Mutating a nanobody against an EthD domain protein

The surface this nanobody covers has two parts: a helical stretch interrupted by a short glycine-rich loop, and a neighboring strand with the loop that leads into it. The target is an EthD domain-containing protein from Hypocreales, possibly a single domain of it. Every structure and binding outcome here is a computer prediction, not a measurement.

Target sequence: MSYVVTVLYPHREGATFDHKYYLDKHMPLVDRHWKPAGLQKWEIVDFDFSADGKAPQFSVAAVLTWKDEESSKAALAGPGGAEIVGDIVKFSSEQPIIIAGRLAATG

Starting nanobody: QVQLVETGGGLVQAGGSLRLSCAASGNIFSLIVMGWYRQAPGKQRELVAAITSGGGPVYADSVQGRFTISRDNAKNAVYLQMNSLTPEDTAVYFCNAYIARSFPLIILKAYWGQGTQVTVSS

This is the structural model for those sequences.
Amino acid sequence: MSYVVTVLYPHREGATFDHKYYLDKHMPLVDRHWKPAGLQKWEIVDFDFSADGKAPQFSVAAVLTWKDEESSKAALAGPGGAEIVGDIVKFSSEQPIIIAGRLAATG
Amino acid sequence: QVQLVETGGGLVQAGGSLRLSCAASGNIFSLIVMGWYRQAPGKQRELVAAITSGGGPVYADSVQGRFTISRDNAKNAVYLQMNSLTPEDTAVYFCNAYIARSFPLIILKAYWGQGTQVTVSS
């Protein structure tokens, strides 16, 4: 059963996010380590606004679809995990919140 | 509440050694990635070393071969053995961890320690 890991970068005053580094350097690093380990796809969302008209709580999300829960947990705990997490300071002033769950439905 | 506490910083002469320790306490279900970062005056915070719960360490190029990261999963602790120190290693060192708090909420968040000063005199 597919397992979805969502990486949410907080938005706050003064926060920075280097989109060019992220797409040019960080995501290729993710591909190198995690595609072979069971990552099936990733999707990047740049949030524009929240429904209440205020600045969004998060600026960027990475939505990572894994073949199963076991693969996602093994990959994060494996050697690629430290390298990928350690790379975050190069593009984001903010450390992300990571939430995960099974893919319950699609339409 | 989760807290990270660093110890082991201080003043040391070039060529010397220090061992940094960081212990996480509080409501911890799982500790996934722990690491050491440093920030020198006027510089951005940089990764020094990180290690996963499965024991896969990574090191910055500048410290490879001189520093060793290790962790004690039973104590929720991470250590940094720093050998052959040079003045370029002078910085505030921060412990970082991605921690899932108590079940059933599986939300991984990053936590930072307050930092410990390491000063390497020439």

Numbering runs sequentially along each chain and follows no antibody scheme. At the start, the nanobody's CDR1, CDR2 and framework cover the target's helical stretch from Leu76 to Val89, while CDR3 lies along target Gln95 to Ile99. Each round mutates the nanobody and compares it with the baseline, the best design so far.

1. What does Leu108→Asp do in CDR3? Predicted binding is weaker, so the baseline stands. Leu108 rests against target Ile98 and shares a backbone hydrogen bond with it, whereas aspartate only grazes target Ile97 and Ile98. Binder Tyr98 and Ile107 also lose packing contacts. A carboxylate beside this hydrophobic strand probably pays for shedding water and gets little back.

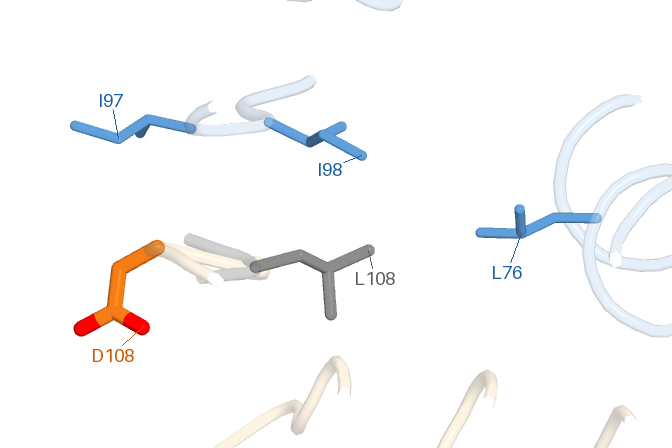
Leu108→Asp beside target Leu76, Ile97 and Ile98, with the old side chain in gray, the new one in orange and the target's residues in blue. These views use one predicted model apiece and draw its polar contacts as dashes; the text follows the consensus of the predictions, so the two can differ.

2. How does CDR2 respond to Thr52→Trp + Gly54→Met + Val58→Arg? The variant ranks far worse and is dropped. In the baseline, Thr52 and Gly54 hydrogen-bond to the backbone of target Ala77, and Val58 leans on target Ala82 and Glu83. The variant cannot be placed reliably. Three larger side chains may overcrowd a close fit, though no single one can be blamed.

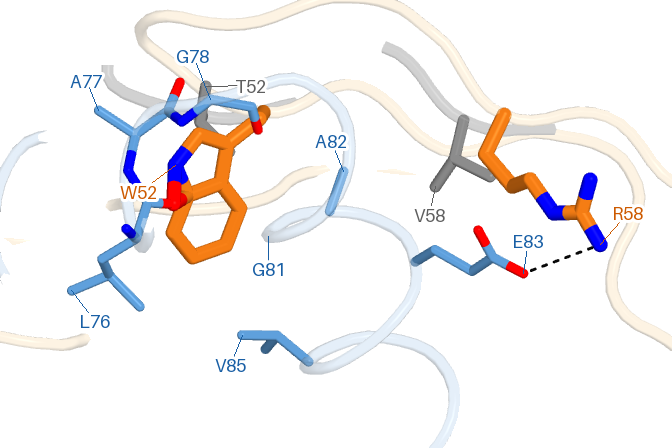
Thr52→Trp and Val58→Arg near target Ala77, Gly81, Ala82 and Glu83.

3. What follows from Pro57→Thr in CDR2? It is predicted to strengthen binding and becomes the baseline. Proline makes no lasting contact, and threonine merely brushes target Ala82. Farther away, binder Ile106 gains a backbone hydrogen bond with target Ala100. The local contacts explain little, but removing proline's ring may let the loop settle more comfortably.

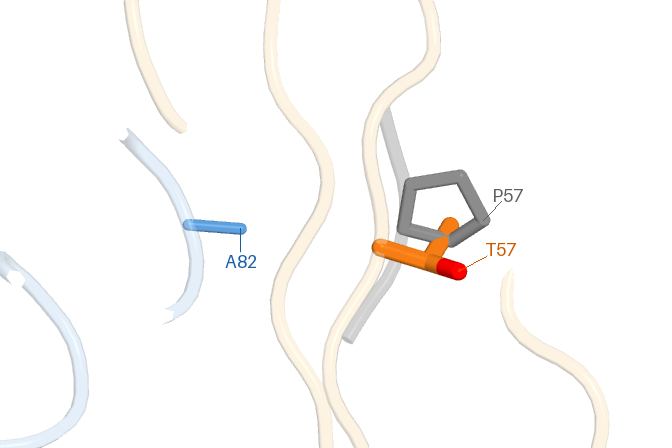
Pro57→Thr next to target Ala82.

4. How does Ile107→Leu + Leu108→Met + Ala110→Gly fare in CDR3? Predicted binding is stronger, and all three are carried forward. Met108 keeps the backbone bond and packing with target Ile98 while also reaching target Leu76, plausibly helped by its long, flexible side chain. Gly110 trades packing against target Gln95 for a backbone hydrogen bond to it, and binder Asn96 now bonds to that glutamine too. Leu107 touches target Ile99 more lightly than isoleucine does. The credit belongs to the set.

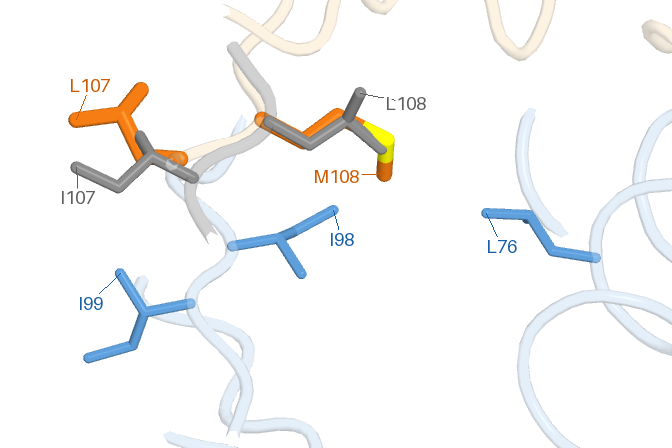
Leu108→Met and Ile107→Leu with target Leu76, Ile98 and Ile99.

5. What happens with Gly110→Ser? The design ranks about the same, and glycine stays. Serine sits against target Gln95 in place of glycine's backbone bond, and the bond from binder Asn96 disappears. Meanwhile, binder Tyr98 gains contact with target Ile98. The changes may roughly cancel, leaving a small side chain tolerated here.

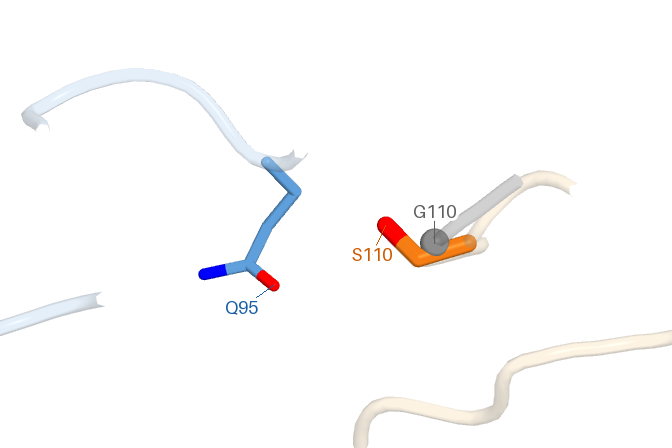
Gly110→Ser beside target Gln95.

6. What is the effect of Ile51→Phe in CDR2? It is predicted to diminish binding sharply and is discarded. Ile51 has no regular contact with the target, yet the variant has no dependable binding pose. This position usually faces into a nanobody's core, so a bulky ring may distort the support for the loop.

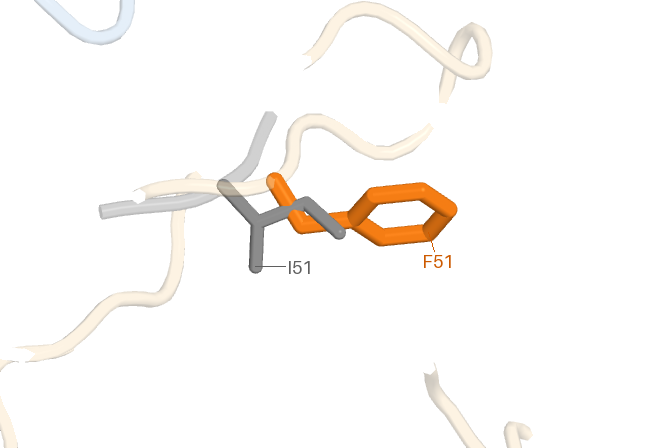
Ile51→Phe, with no target residue close enough to be drawn.

7. Where does Gly56→Asp + Val58→Asn + Leu107→Ile leave the design? It ranks worse, so none is kept. Gly56 only skims the target, whereas aspartate lies against target Gly78 and Pro79 and hydrogen-bonds to the backbone of Gly80 and Ala82. Asn58 retains valine's contacts with target Ala82 and Glu83, and Ile107 sits more firmly on target Ile99. These added contacts do not explain the decline. Partly burying a polar amide at position 58 is one possible cost.

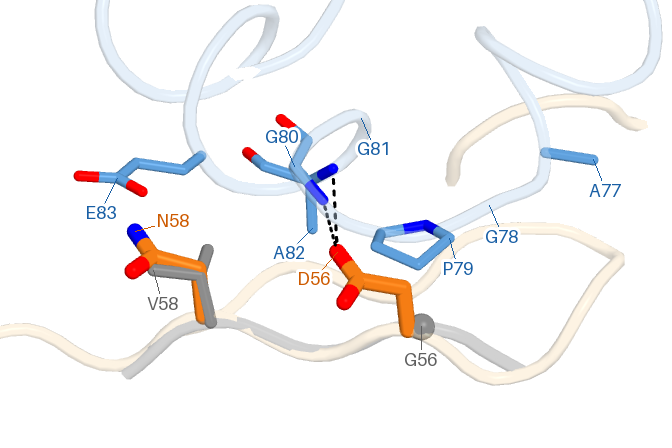
Gly56→Asp and Val58→Asn along target Gly78 to Glu83.

8. What comes of Gly54→Ser + Leu107→Tyr + Tyr111→Arg? Predicted binding is essentially unchanged, as is the baseline. Ser54, like glycine, bonds to the backbone of target Ala77. Tyr107 rests on target Ile97, where leucine grazes Ile98 and Ile99, and Arg111 gives up a faint contact with target Gln95. Unless opposing effects cancel, these positions have some latitude.

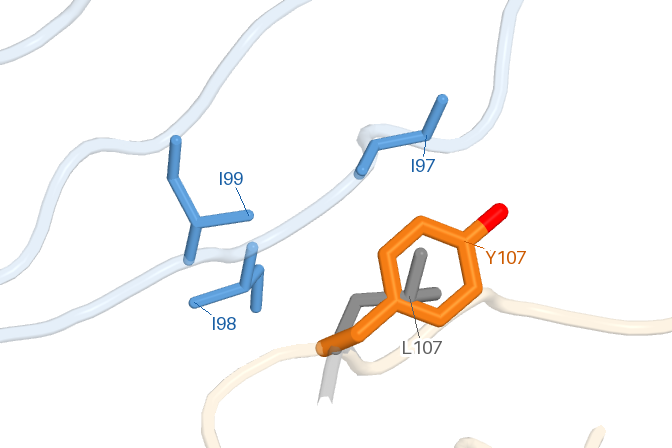
Leu107→Tyr beside target Ile97, Ile98 and Ile99.

9. How does the design take Gly110→Leu? Predicted binding is much weaker, and glycine remains. Leucine keeps the backbone bond to target Gln95 and presses against that residue. However, binder Asn96 and Tyr98 both lose their hydrogen bonds to it, and Tyr98 loses its packing there while gaining contact with target Ile98. Since serine is tolerated, size is the likely problem: leucine seems to crowd out the glutamine's other partners.

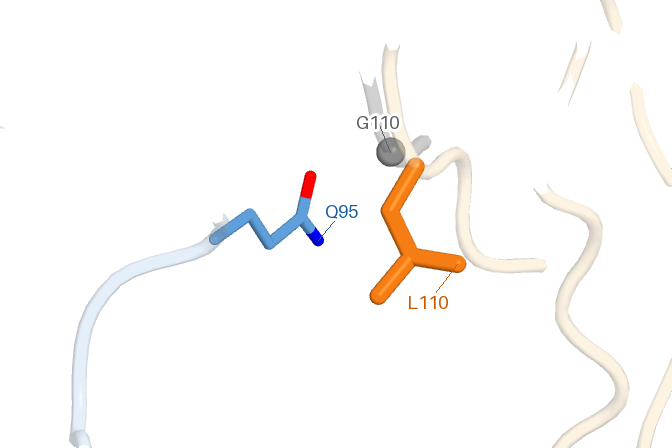
Gly110→Leu next to target Gln95.

10. What does Gly54→Met + Val58→Ile + Tyr98→Phe bring? The combination is predicted to weaken binding and is set aside. Met54 touches target Ala77 but lacks glycine's backbone bond, while Ile58 keeps valine's contacts. Phe98 still lies against target Val85, Gln95 and Pro96 and adds Ile98, but without a hydroxyl it loses the bond to Gln95. Either missing hydrogen bond could account for the drop.

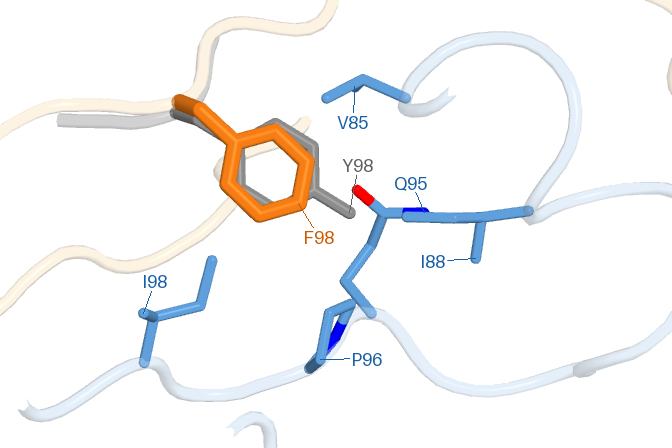
Tyr98→Phe among target Val85, Ile88, Gln95, Pro96 and Ile98.

11. What results from Phe29→Asp + Leu31→Ile + Gly56→Asp, spanning CDR1 and CDR2? The set is predicted to boost binding and becomes the baseline. Neither CDR1 position holds on to the target, before or after. Asp56 replaces glycine's light touch with packing against target Gly78 and Pro79 and hydrogen bonds to the backbone of Gly80, Gly81 and Ala82. A helix begins there, and its exposed backbone NH groups suit a carboxylate. Asp56 is the likeliest contributor, which would point to its companions as the trouble in round 7, but it is never tested alone.

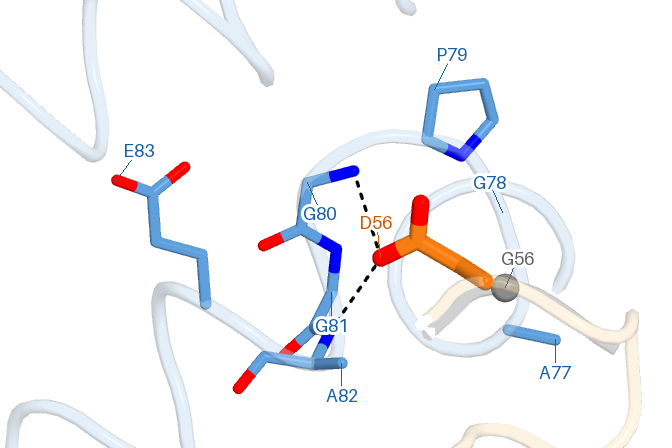
Gly56→Asp at target Gly78, Pro79, Gly80, Gly81 and Ala82.

12. What does Gly54→Ser do by itself? The ranking holds about level, so glycine stays. Serine preserves a hydrogen bond to the backbone of target Ala77 and adds some packing against it. As in round 8, a small residue that maintains this link appears sufficient.

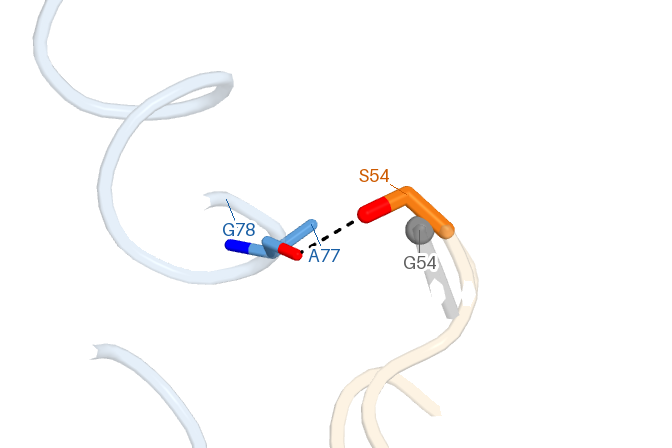
Gly54→Ser near target Ala77 and Gly78.

13. How does Ile106→Asp play out in CDR3? It makes no appreciable difference to predicted binding and is not adopted. Isoleucine only grazes target Tyr3, Lys73 and Ile98 to Ala100, and aspartate grazes the same residues apart from Lys73. Unlike position 108, this loosely engaged site probably leaves a charge enough access to water.

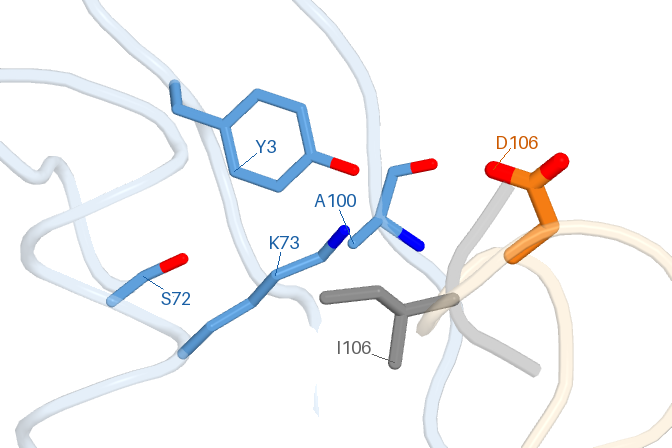
Ile106→Asp with target Tyr3, Ser72, Lys73 and Ala100.

14. What is the outcome of Ala50→Ser + Leu105→Phe + Leu107→Ile? The variant ranks worse, and the baseline holds. Ser50 sits more closely against target Ala82 than alanine does, Phe105 loses a slight contact with target Ala100, and position 107 still skims the strand. Binder Asp56 also loses its bond to target Gly81. Serine may nudge CDR2 out of place, but the cause is uncertain.

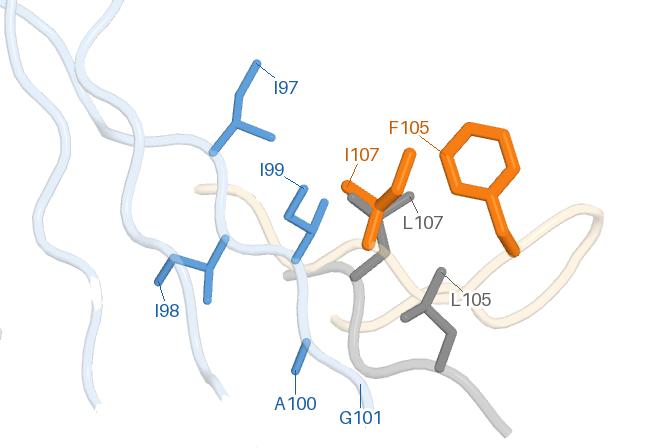
Leu107→Ile and Leu105→Phe along target Ile97 to Gly101.

15. How does Ser53→Ile + Asp56→Leu + Tyr98→Asp compare? Predicted binding is far weaker, and the set is rejected. No trustworthy pose emerges, so only the old contacts can guide an explanation. Ser53 just brushes target Ala77, but leucine cannot reproduce the side-chain hydrogen bonds of Asp56. Aspartate at 98 replaces the ring lying on target Val85, Gln95 and Pro96 with a short, charged group. Both parts of the interface probably suffer at once.

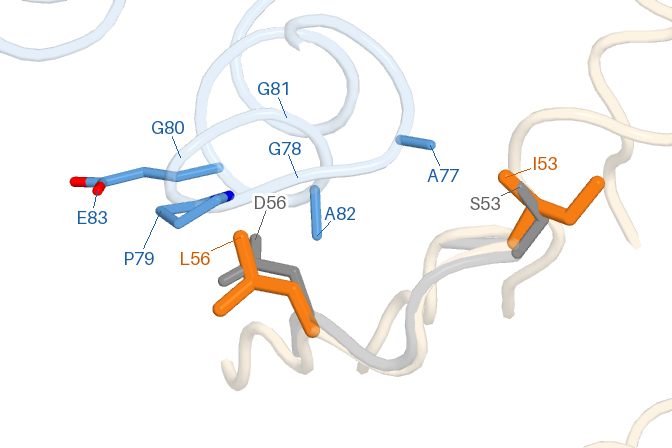
Asp56→Leu and Ser53→Ile, laid onto the earlier design's pose, beside target Ala77 to Glu83.

16. What do Asp56→Asn + Asn96→Ser + Leu105→Trp do together? They are predicted to diminish binding and are not kept. Asn56 stays against target Gly78 and Pro79 but bonds to the backbone of Ala77 instead of Gly80 to Ala82. Ser96 still bonds to target Gln95, Trp105 loses leucine's light touch on target Ala100, and binder Ala50 settles against target Ala82. A neutral amide may cap the helix less well than a carboxylate, though the other mutations could contribute.

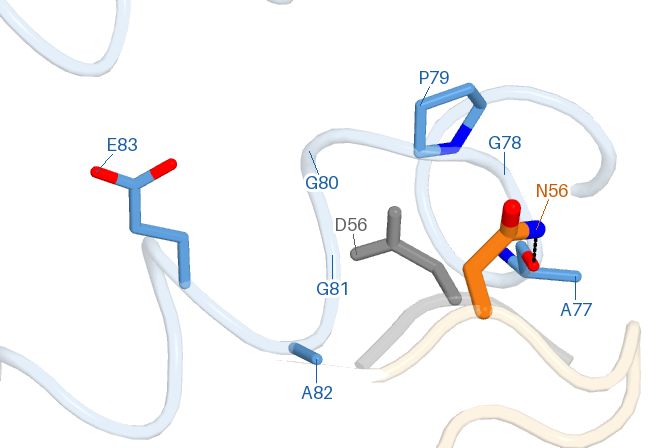
Asp56→Asn beside target Ala77 to Glu83.

17. What happens under Asp56→Gly + Ile106→Leu + Met108→Leu? The design ranks far worse, leaving the baseline in place. Gly56 gives up the hydrogen bonds to target Gly80 to Ala82. Leu108 keeps its hold on target Ile98 but no longer reaches Leu76. Position 106 stays peripheral, and binder Ala50 gains contact with target Ala82. Because 106 tolerates even aspartate, the reversions at 56 and 108 are the likely causes, in unknown shares.

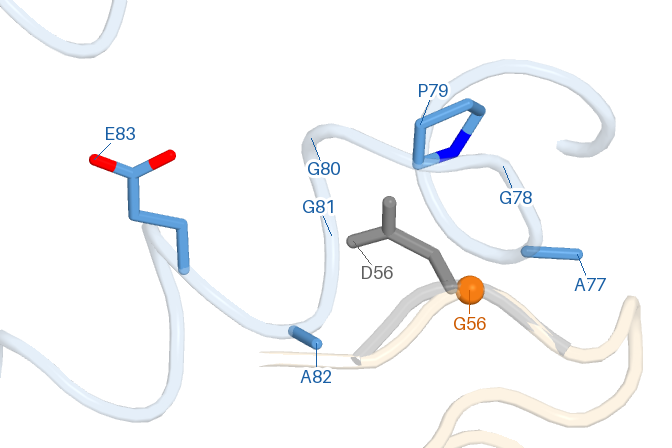
Asp56→Gly near target Gly78, Pro79 and Ala82.

The best design overall is the one from round 11, carrying Phe29→Asp + Leu31→Ile + Gly56→Asp + Pro57→Thr + Ile107→Leu + Leu108→Met + Ala110→Gly. It ranks far better than the start, and its interface is predicted with confidence.

Final nanobody: QVQLVETGGGLVQAGGSLRLSCAASGNIDSIIVMGWYRQAPGKQRELVAAITSGGDTVYADSVQGRFTISRDNAKNAVYLQMNSLTPEDTAVYFCNAYIARSFPLILMKGYWGQGTQVTVSS

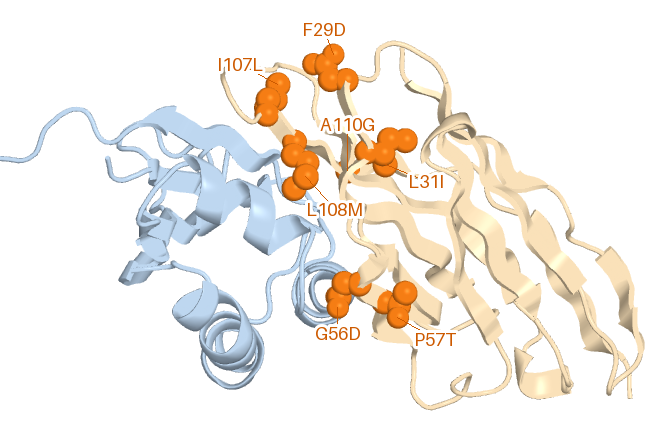
The whole final complex, with the target in pale blue, the binder in pale orange and the side chains that differ from the start as orange spheres.

On the target's helical side, the predictions favor a compact CDR2 that bonds to exposed backbone. That means binder Thr52 and glycine or serine at 54 for target Ala77, aspartate at 56 for target Gly80 to Ala82, and threonine over proline at 57. Binder Val58 covers target Ala82 and Glu83. Binder Ile32, Val33, Tyr37 and Leu47 supply further packing on the helices, though they are never varied.

On the strand side, the predictions favor a long hydrophobic residue at binder 108, with methionine spanning target Leu76 and Ile98 while its backbone pairs with the strand. Target Gln95 is best served by binder Tyr98, which offers both a ring and a hydroxyl, together with polar Asn96, the packing of Trp112 and a small residue at 110. Binder position 106 is forgiving.

The clearest things to avoid are aspartate at binder 108, leucine at 110 and phenylalanine at 51. Crowding CDR2 with large side chains, or replacing Asp56 or Tyr98, is also disfavored, although that evidence comes only from combined mutations.